A minibinder for a bacterial class II cytochrome c

A methionine sits on a helix of this bacterial class II cytochrome c, offering a flexible, nonpolar side chain amid a crowd of lysines. That patch is the target site for a helical minibinder of 66 residues. All structures and effects on binding described here are computed, not measured, and may be mistaken.

Target sequence: MNKKLKMTVLALVSSAILSTAVQASNFKEADDAIHYRQSAFSLMAHNFGDMGAMLKGKKPFDSEIFAMRAQNVAALSKLPLEGFIPGSDQGETEALAKIWTEKSDFDAKMKTLQDNAAALLLASASDDKKLLKQSFMQVAKSCKGCHDVYKKD

Starting binder sequence: MTEKELMEKIARRVGKENGLTEKQLEDLIFYVNFYKDDSDDFKNYDELEEFVIEQVEDFIEVNDLA

Structure prediction before any mutation:
């Protein structure tokens, strides 16, 4: 009689522990998370740089290519945040440890980047070159704002 | 002394001459540095200054500053 009650209580505790393991499966190691976010930033920099080259007059402006680049930047801007897991400021990275103690500000800056990248995508559908330059510069300022606080010199 | 430092000094001087606030000068310096990163070597002060003046005028137009 008493052994059945003890086994039932053990089973309930075990079930609660299993539900938390699923959320930790995005990256096996901090180095994988670092590589993931660095790859996303590298791709974003390439697409953003090509848009910048068009706005600088270094290459002909092509509105269809510019919009495709803006779409890529908007999509890629959503990826890096999941690569900032605790402890991923160690190793081959320029990320500062203060990200974790100031996480709400860091997350807000990442969201500002995503919002400005979305606005740039919307602007890319217009013929308004001033709007394109304004929205482009807001994305660029978002990158600098985060780097100044959370990136090694 | 560096070209970057000289460029930023010129940008701040020209921006002030155009009535930009301190906040707008910070944004201007960022703008000028962004557009300079793909630029060629400038042969002399006058070429660098001409580039900076063009960037200040573009910054003012893009941001609807008077």
């Amino acid at each position: 009689m008493n052994k059945k009650l003890k086994m039932t209580v053990l089973a309930l505790v075990s079930s609660a522990i299993l539900s938390t393991a699923v959320q930790a499966s995005n990256f096996k190691e901090a180095d994988d998370a670092i590589h993931y976010r660095q790859s996303a930033f590298s791709l974003m920099a390439h697409n953003f740089g090509d848009m910048g080259a068009m706005l600088k007059g270094k290459k002909p402006f092509d509105s269809e290519i510019f919009a495709m680049r803006a779409q890529n930047v908007a999509a890629l801007s959503k990826l890096p945040l999941e690569g900032f897991i605790p402890g991923s400021d160690q190793g081959e990275t320029e990320a500062l440890a203060k990200i974790w103690t100031e996480k709400s500000d860091f997350d807000a800056k990442m969201k500002t980047l995503q919002d400005n990248a979305a606005a740039l995508l919307l602007a890319s559908a217009s013929d308004d070159k001033k709007l394109l330059k304004q929205s482009f510069m807001q994305v660029a300022k978002s990158c600098k704002g985060c780097h100044d606080v959370y990136k090694k010199d | 002394m560096t070209e970057k430092e000289l460029m930023e000094k010129i940008a701040r001087r020209v921006g002030k001459e155009n009535g930009l606030t301190e906040k707008q000068l910070e944004d201007l310096i960022f703008y000028v540095n962004f557009y300079k990163d793909d630029s060629d070597d400038f042969k002399n002060y006058d070429e660098l200054e001409e580039f900076v003046i063009e960037q200040v005028e573009d910054f003012i137009e893009v941001n609807d500053l008077a």

The methionine is the target's Met137. In the starting design, Phe30, Tyr31 and Phe34 from the binder's second helix gather around it, and Tyr35 lies against the target's Lys56. Val62, on the binder's third helix, meets the target's Lys133 and Gln134. The binder's Asp27, Asp58 and Asp64 form salt bridges with the target's Lys141, Lys133 and Lys130, respectively. Every mutation below is in the binder, and each mutant is built from and compared with the running best, initially this design.

The first mutant has threonine in place of both Tyr31 and Asn63, and it ranks lower. Tyr31 had rested against the target's Met137, while Asn63 only grazed Gln134. The mutant has no reliable placement on the target. Threonine may be too short to cover the methionine, but the two mutations cannot be judged separately.

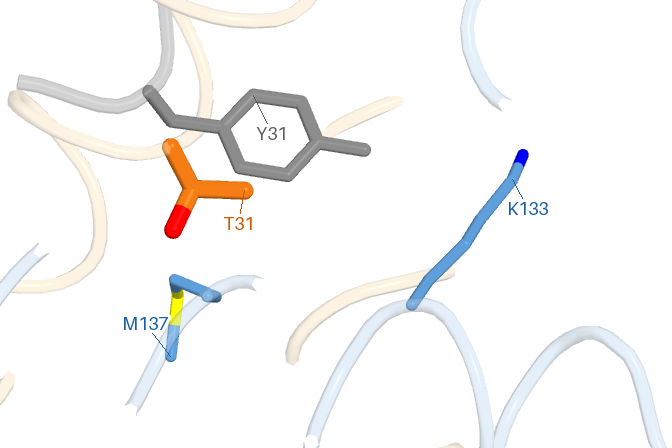
Threonine in place of Tyr31 near the target's Lys133 and Met137, with the old side chain in gray, the new one in orange and target residues in blue. Each close-up shows one of several predicted models, with close polar atoms joined by dashes; the text goes by what most predictions agree on, which may be fewer bonds.

With arginine in place of Phe34 and glutamate in place of Ser39, the design is predicted to bind worse. Phe34 had contacted the target's Lys56, Phe136 and Met137, with a backbone hydrogen bond to Lys56, whereas the loop residue Ser39 hardly reached Lys58. No dependable complex emerges. A positive charge plausibly suits neither the nonpolar patch nor the lysines around it.

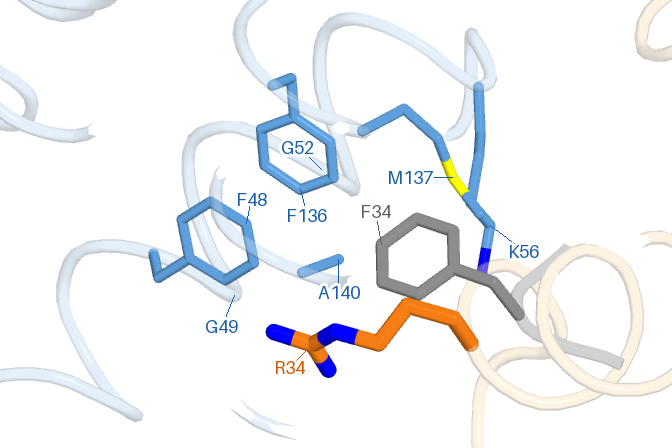
Arginine in place of Phe34, with target residues including Lys56, Phe136 and Met137.

Leucine in place of Phe34, together with tryptophan in place of Asp58, comes out behind in the prediction. Leucine stays nonpolar but is smaller than the ring, and tryptophan cannot reproduce the salt bridge to the target's Lys133. Either could matter, and the binding arrangement is too uncertain to say which.

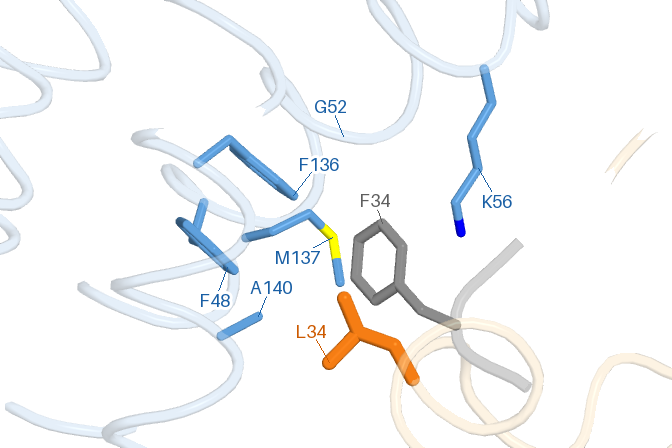
Leucine in place of Phe34, laid onto the earlier pose, near the target's Lys56, Phe136 and Met137.

Next come alanine in place of Val32 and methionine in place of Ile60, and the modelled interface improves. Neither position, on the second and third helices, makes steady contact with the target before or after. Elsewhere, the binder's Asp27 now lies against Lys141 and Phe34 reaches the target's Gly52, perhaps because the helices settle differently. Both mutations pass into the running best.

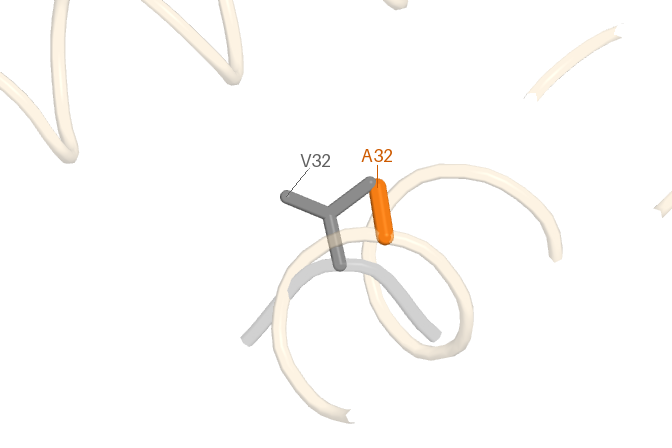
Alanine in place of Val32, with no target residue close enough to be drawn.

Glutamine in place of both Asp27 and Asp37 makes the design far less likely to bind, by the model. Asp27 had paired with the target's Lys141, and Asp37, in a loop, with Lys58. The neutral, longer amides can form neither salt bridge, and the mutant finds no convincing position. How the loss divides between them is unknown.

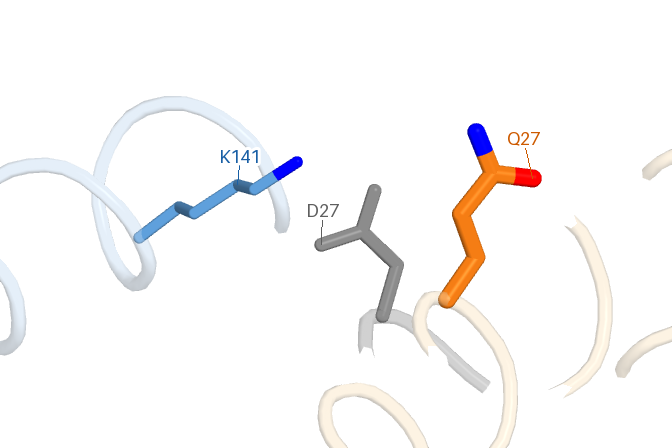
Glutamine in place of Asp27, beside the target's Lys141.

When glutamate stands in place of Tyr35 and proline in place of Asp58, the modelled interface deteriorates. Glu35 trades the tyrosine's contact with the target's Lys56 for a salt bridge to Lys133, the lysine that Pro58 no longer holds. The binder's Asp64 gains a hydrogen bond to Gln134, but Tyr31 leaves Met137. The new polar contacts apparently do not repay the lost packing, and proline may also disturb the third helix.

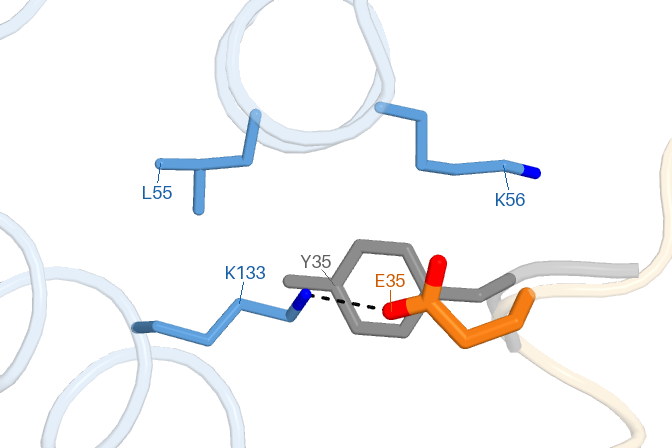
Glutamate in place of Tyr35, with the target's Leu55, Lys56 and Lys133.

Asparagine in place of Ala66, the binder's last residue, ranks higher. Neither side chain holds a steady contact with the target, so the contacts do not explain the gain. Asn66 joins Ala32 and Met60 in the running best.

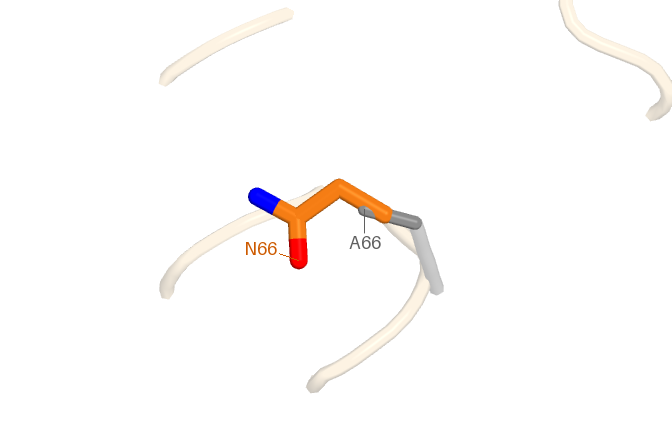
Asparagine in place of Ala66, with no target residue within drawing range.

A mutant with valine in place of Phe34 comes out behind in the prediction. The ring had touched the target's Gly52, Lys56, Phe136 and Met137; valine keeps only Met137, and the backbone hydrogen bond to Lys56 disappears. The binder's Tyr35 now reaches Met137, and Asp40 takes over the Lys58 salt bridge from Asp37. With these neighbors, the smaller residue seems to leave the patch poorly covered.

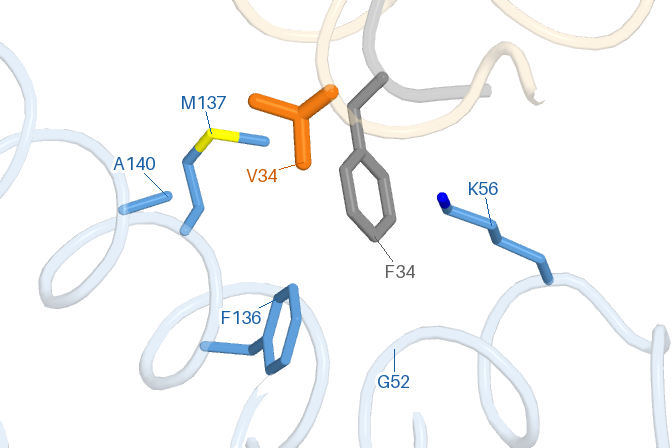
Valine in place of Phe34, with the target's Gly52, Lys56, Phe136, Met137 and Ala140.

With leucine in place of Tyr31, predicted binding is worse. Leucine still touches the target's Met137, but the binder shifts. Its Phe34 gains Phe48, Tyr35 gains Phe136 and Asp40 pairs with Lys58, while Phe30 loses Met137 and Phe34 loses Gly52 and the hydrogen bond to Lys56. The tyrosine ring may therefore help set the position of the whole helix.

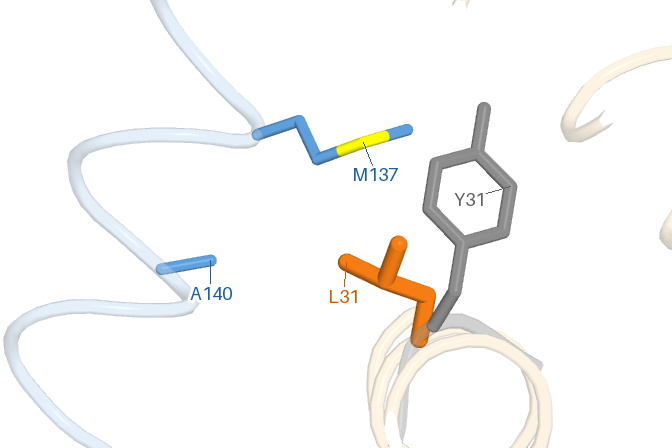
Leucine in place of Tyr31, with the old binder laid onto the new pose, near the target's Met137 and Ala140.

Tyrosine in place of Asp64 ranks far lower. The aspartate, in the binder's tail, had formed a salt bridge with the target's Lys130, and with tyrosine there the complex has no trustworthy geometry. Since this mutation stands alone, the position clearly matters to the prediction, probably through lost charge, added bulk or both.

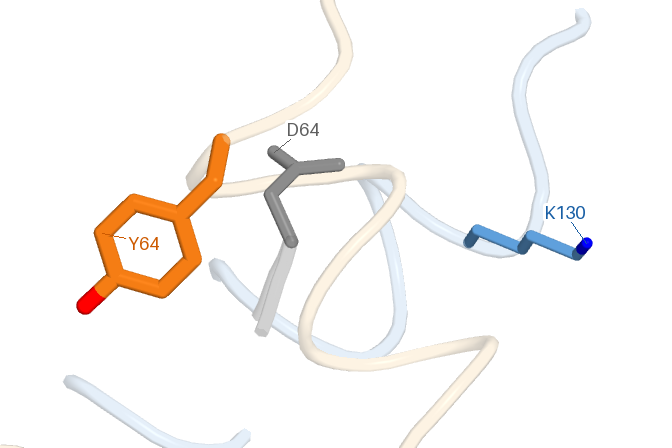
Tyrosine in place of Asp64, beside the target's Lys130.

Glutamine in place of Glu61, combined with phenylalanine in place of Val62, is predicted to bind much worse. Glu61 had only brushed the target's Lys130, but Val62 had fitted against Lys133 and Gln134. The mutant's placement is uncertain. A ring may be too large for the valine's space, though removing an acid near the lysines could contribute.

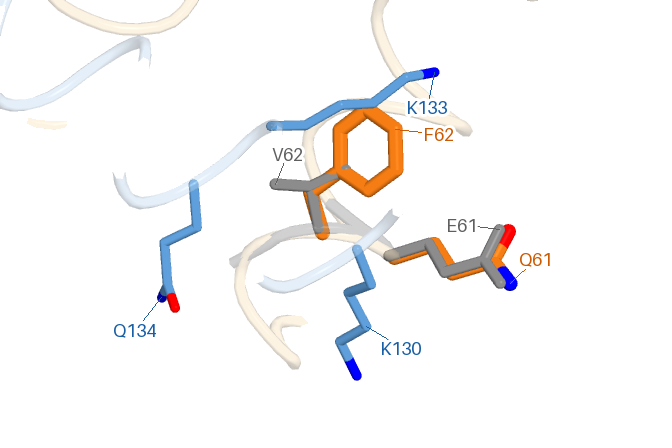
Phenylalanine in place of Val62 and glutamine in place of Glu61, laid onto the earlier pose, with the target's Lys130, Lys133 and Gln134.

For tyrosine in place of Phe30 and leucine in place of Val62, the modelled interface deteriorates sharply. Phe30 had lain among the target's Met137, Ala140, Lys141 and Lys144, and Val62 against Lys133 and Gln134; now no credible arrangement appears. Both mutations enlarge a side chain in close contact, and one adds a hydroxyl, so crowding at either position is a reasonable guess.

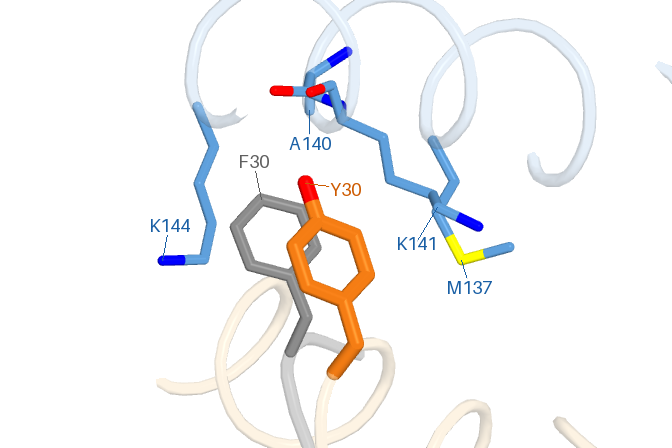
Tyrosine in place of Phe30, with the target's Met137, Ala140, Lys141 and Lys144.

Valine in place of Phe34, this time with methionine in place of Tyr35, comes out far ahead in the prediction. Val34 again gives up the target's Gly52 and Phe136 and keeps Met137, but now the backbone hydrogen bond to Lys56 survives. Met35 lies against Lys56, as the tyrosine did. The binder's Asp37 moves its salt bridge from Lys58 to Lys56, and Asp40 pairs with Lys58.

Because valine alone ranked lower in the same background, methionine makes the difference between those mutants, although it is never tested without valine. Its flexible chain may let the end of the helix settle so that the loop's acids engage both lysines. The running best takes both mutations.

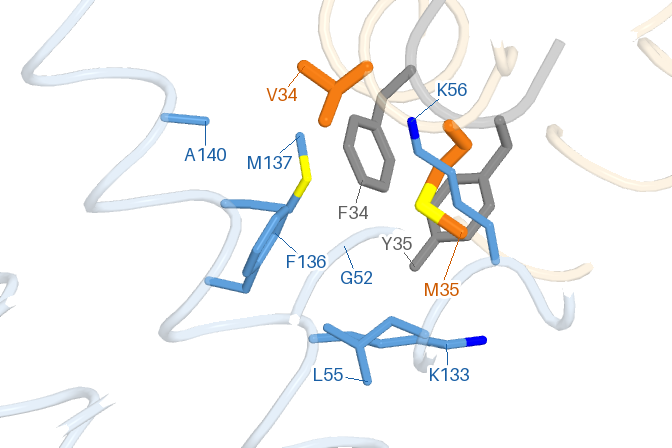
Valine in place of Phe34 and methionine in place of Tyr35, with target residues including Lys56, Phe136 and Met137.

Asparagine in place of Asp27 leaves the ranking about the same, and the running best stands. The salt bridge to the target's Lys141 becomes a hydrogen bond, so a neutral partner of similar size seems sufficient here. The earlier loss with paired glutamines may thus reflect position 37 or glutamine's extra length, though the background differed.

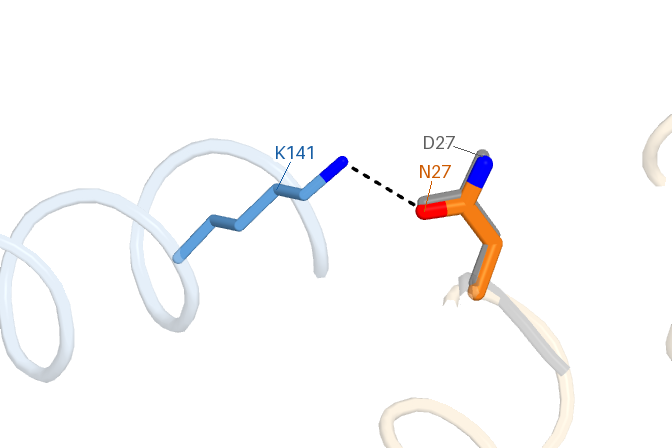
Asparagine in place of Asp27, beside the target's Lys141.

Histidine in place of Asn18 comes out level in the prediction. This position on the first helix has no lasting contact with the target in either form, and the mutation is not retained.

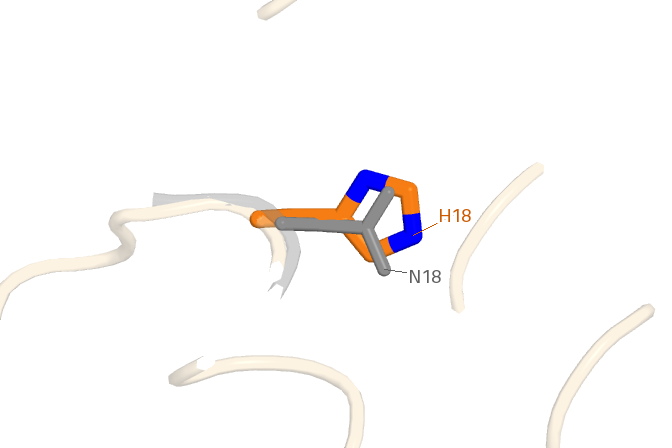
Histidine in place of Asn18, with no target residue near enough to show.

With glutamate in place of Asn33 and aspartate in place of Lys43, predicted binding is essentially unchanged. Neither the helix position nor the loop position engages the target steadily, before or after. Extra negative charge seems to offer little without a lysine to pair with, and neither mutation is kept.

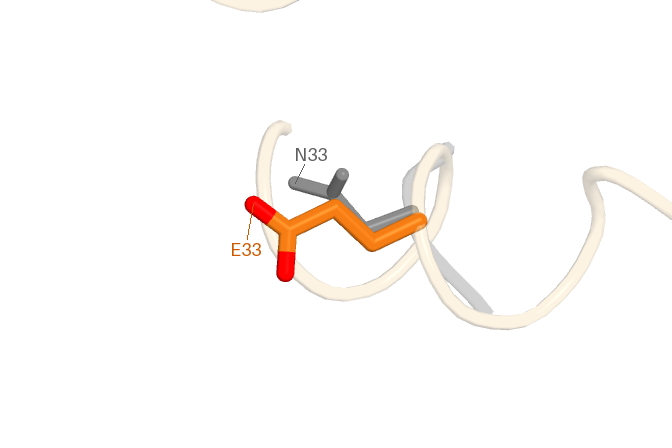
Glutamate in place of Asn33, with no target residue close enough to appear.

The best design overall carries Ala32, Val34, Met35, Met60 and Asn66. It ranks far higher than the starting design, and its interface is predicted with confidence.

Final binder sequence: MTEKELMEKIARRVGKENGLTEKQLEDLIFYANVMKDDSDDFKNYDELEEFVIEQVEDFMEVNDLN

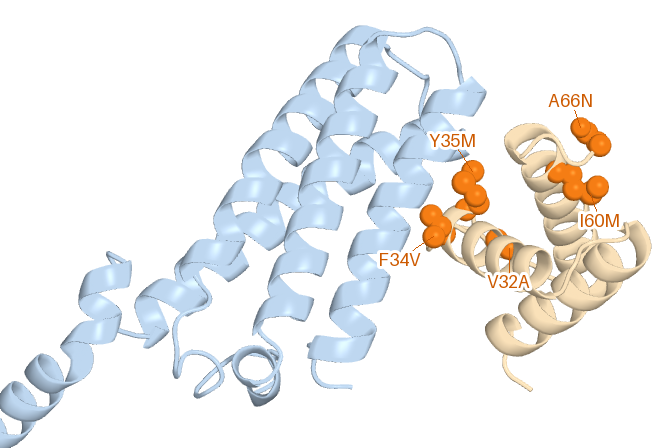
The final complex, with the target in pale blue, the binder in pale orange and side chains that differ from the start as orange spheres.

For this target, the predictions favor a nonpolar center bordered by well-placed acids. The binder's Phe30 and Tyr31 cover the target's Met137, helped by Val34 when the flexible Met35 lies beside it against Lys56. The compact Val62 fits against the target's Lys130, Lys133 and Gln134. Around them, the binder's Asp37, Asp40, Asp58 and Asp64 pair with Lys56, Lys58, Lys133 and Lys130, respectively, while either aspartate or asparagine at position 27 serves Lys141.

The predictions disfavor smaller side chains at binder position 31, valine at 34 while Tyr35 remains, and tyrosine at 64. On the weaker evidence of paired mutations, they also argue against enlarging positions 30 and 62, putting charge at 34 or 35, and removing the acids at 37 and 58.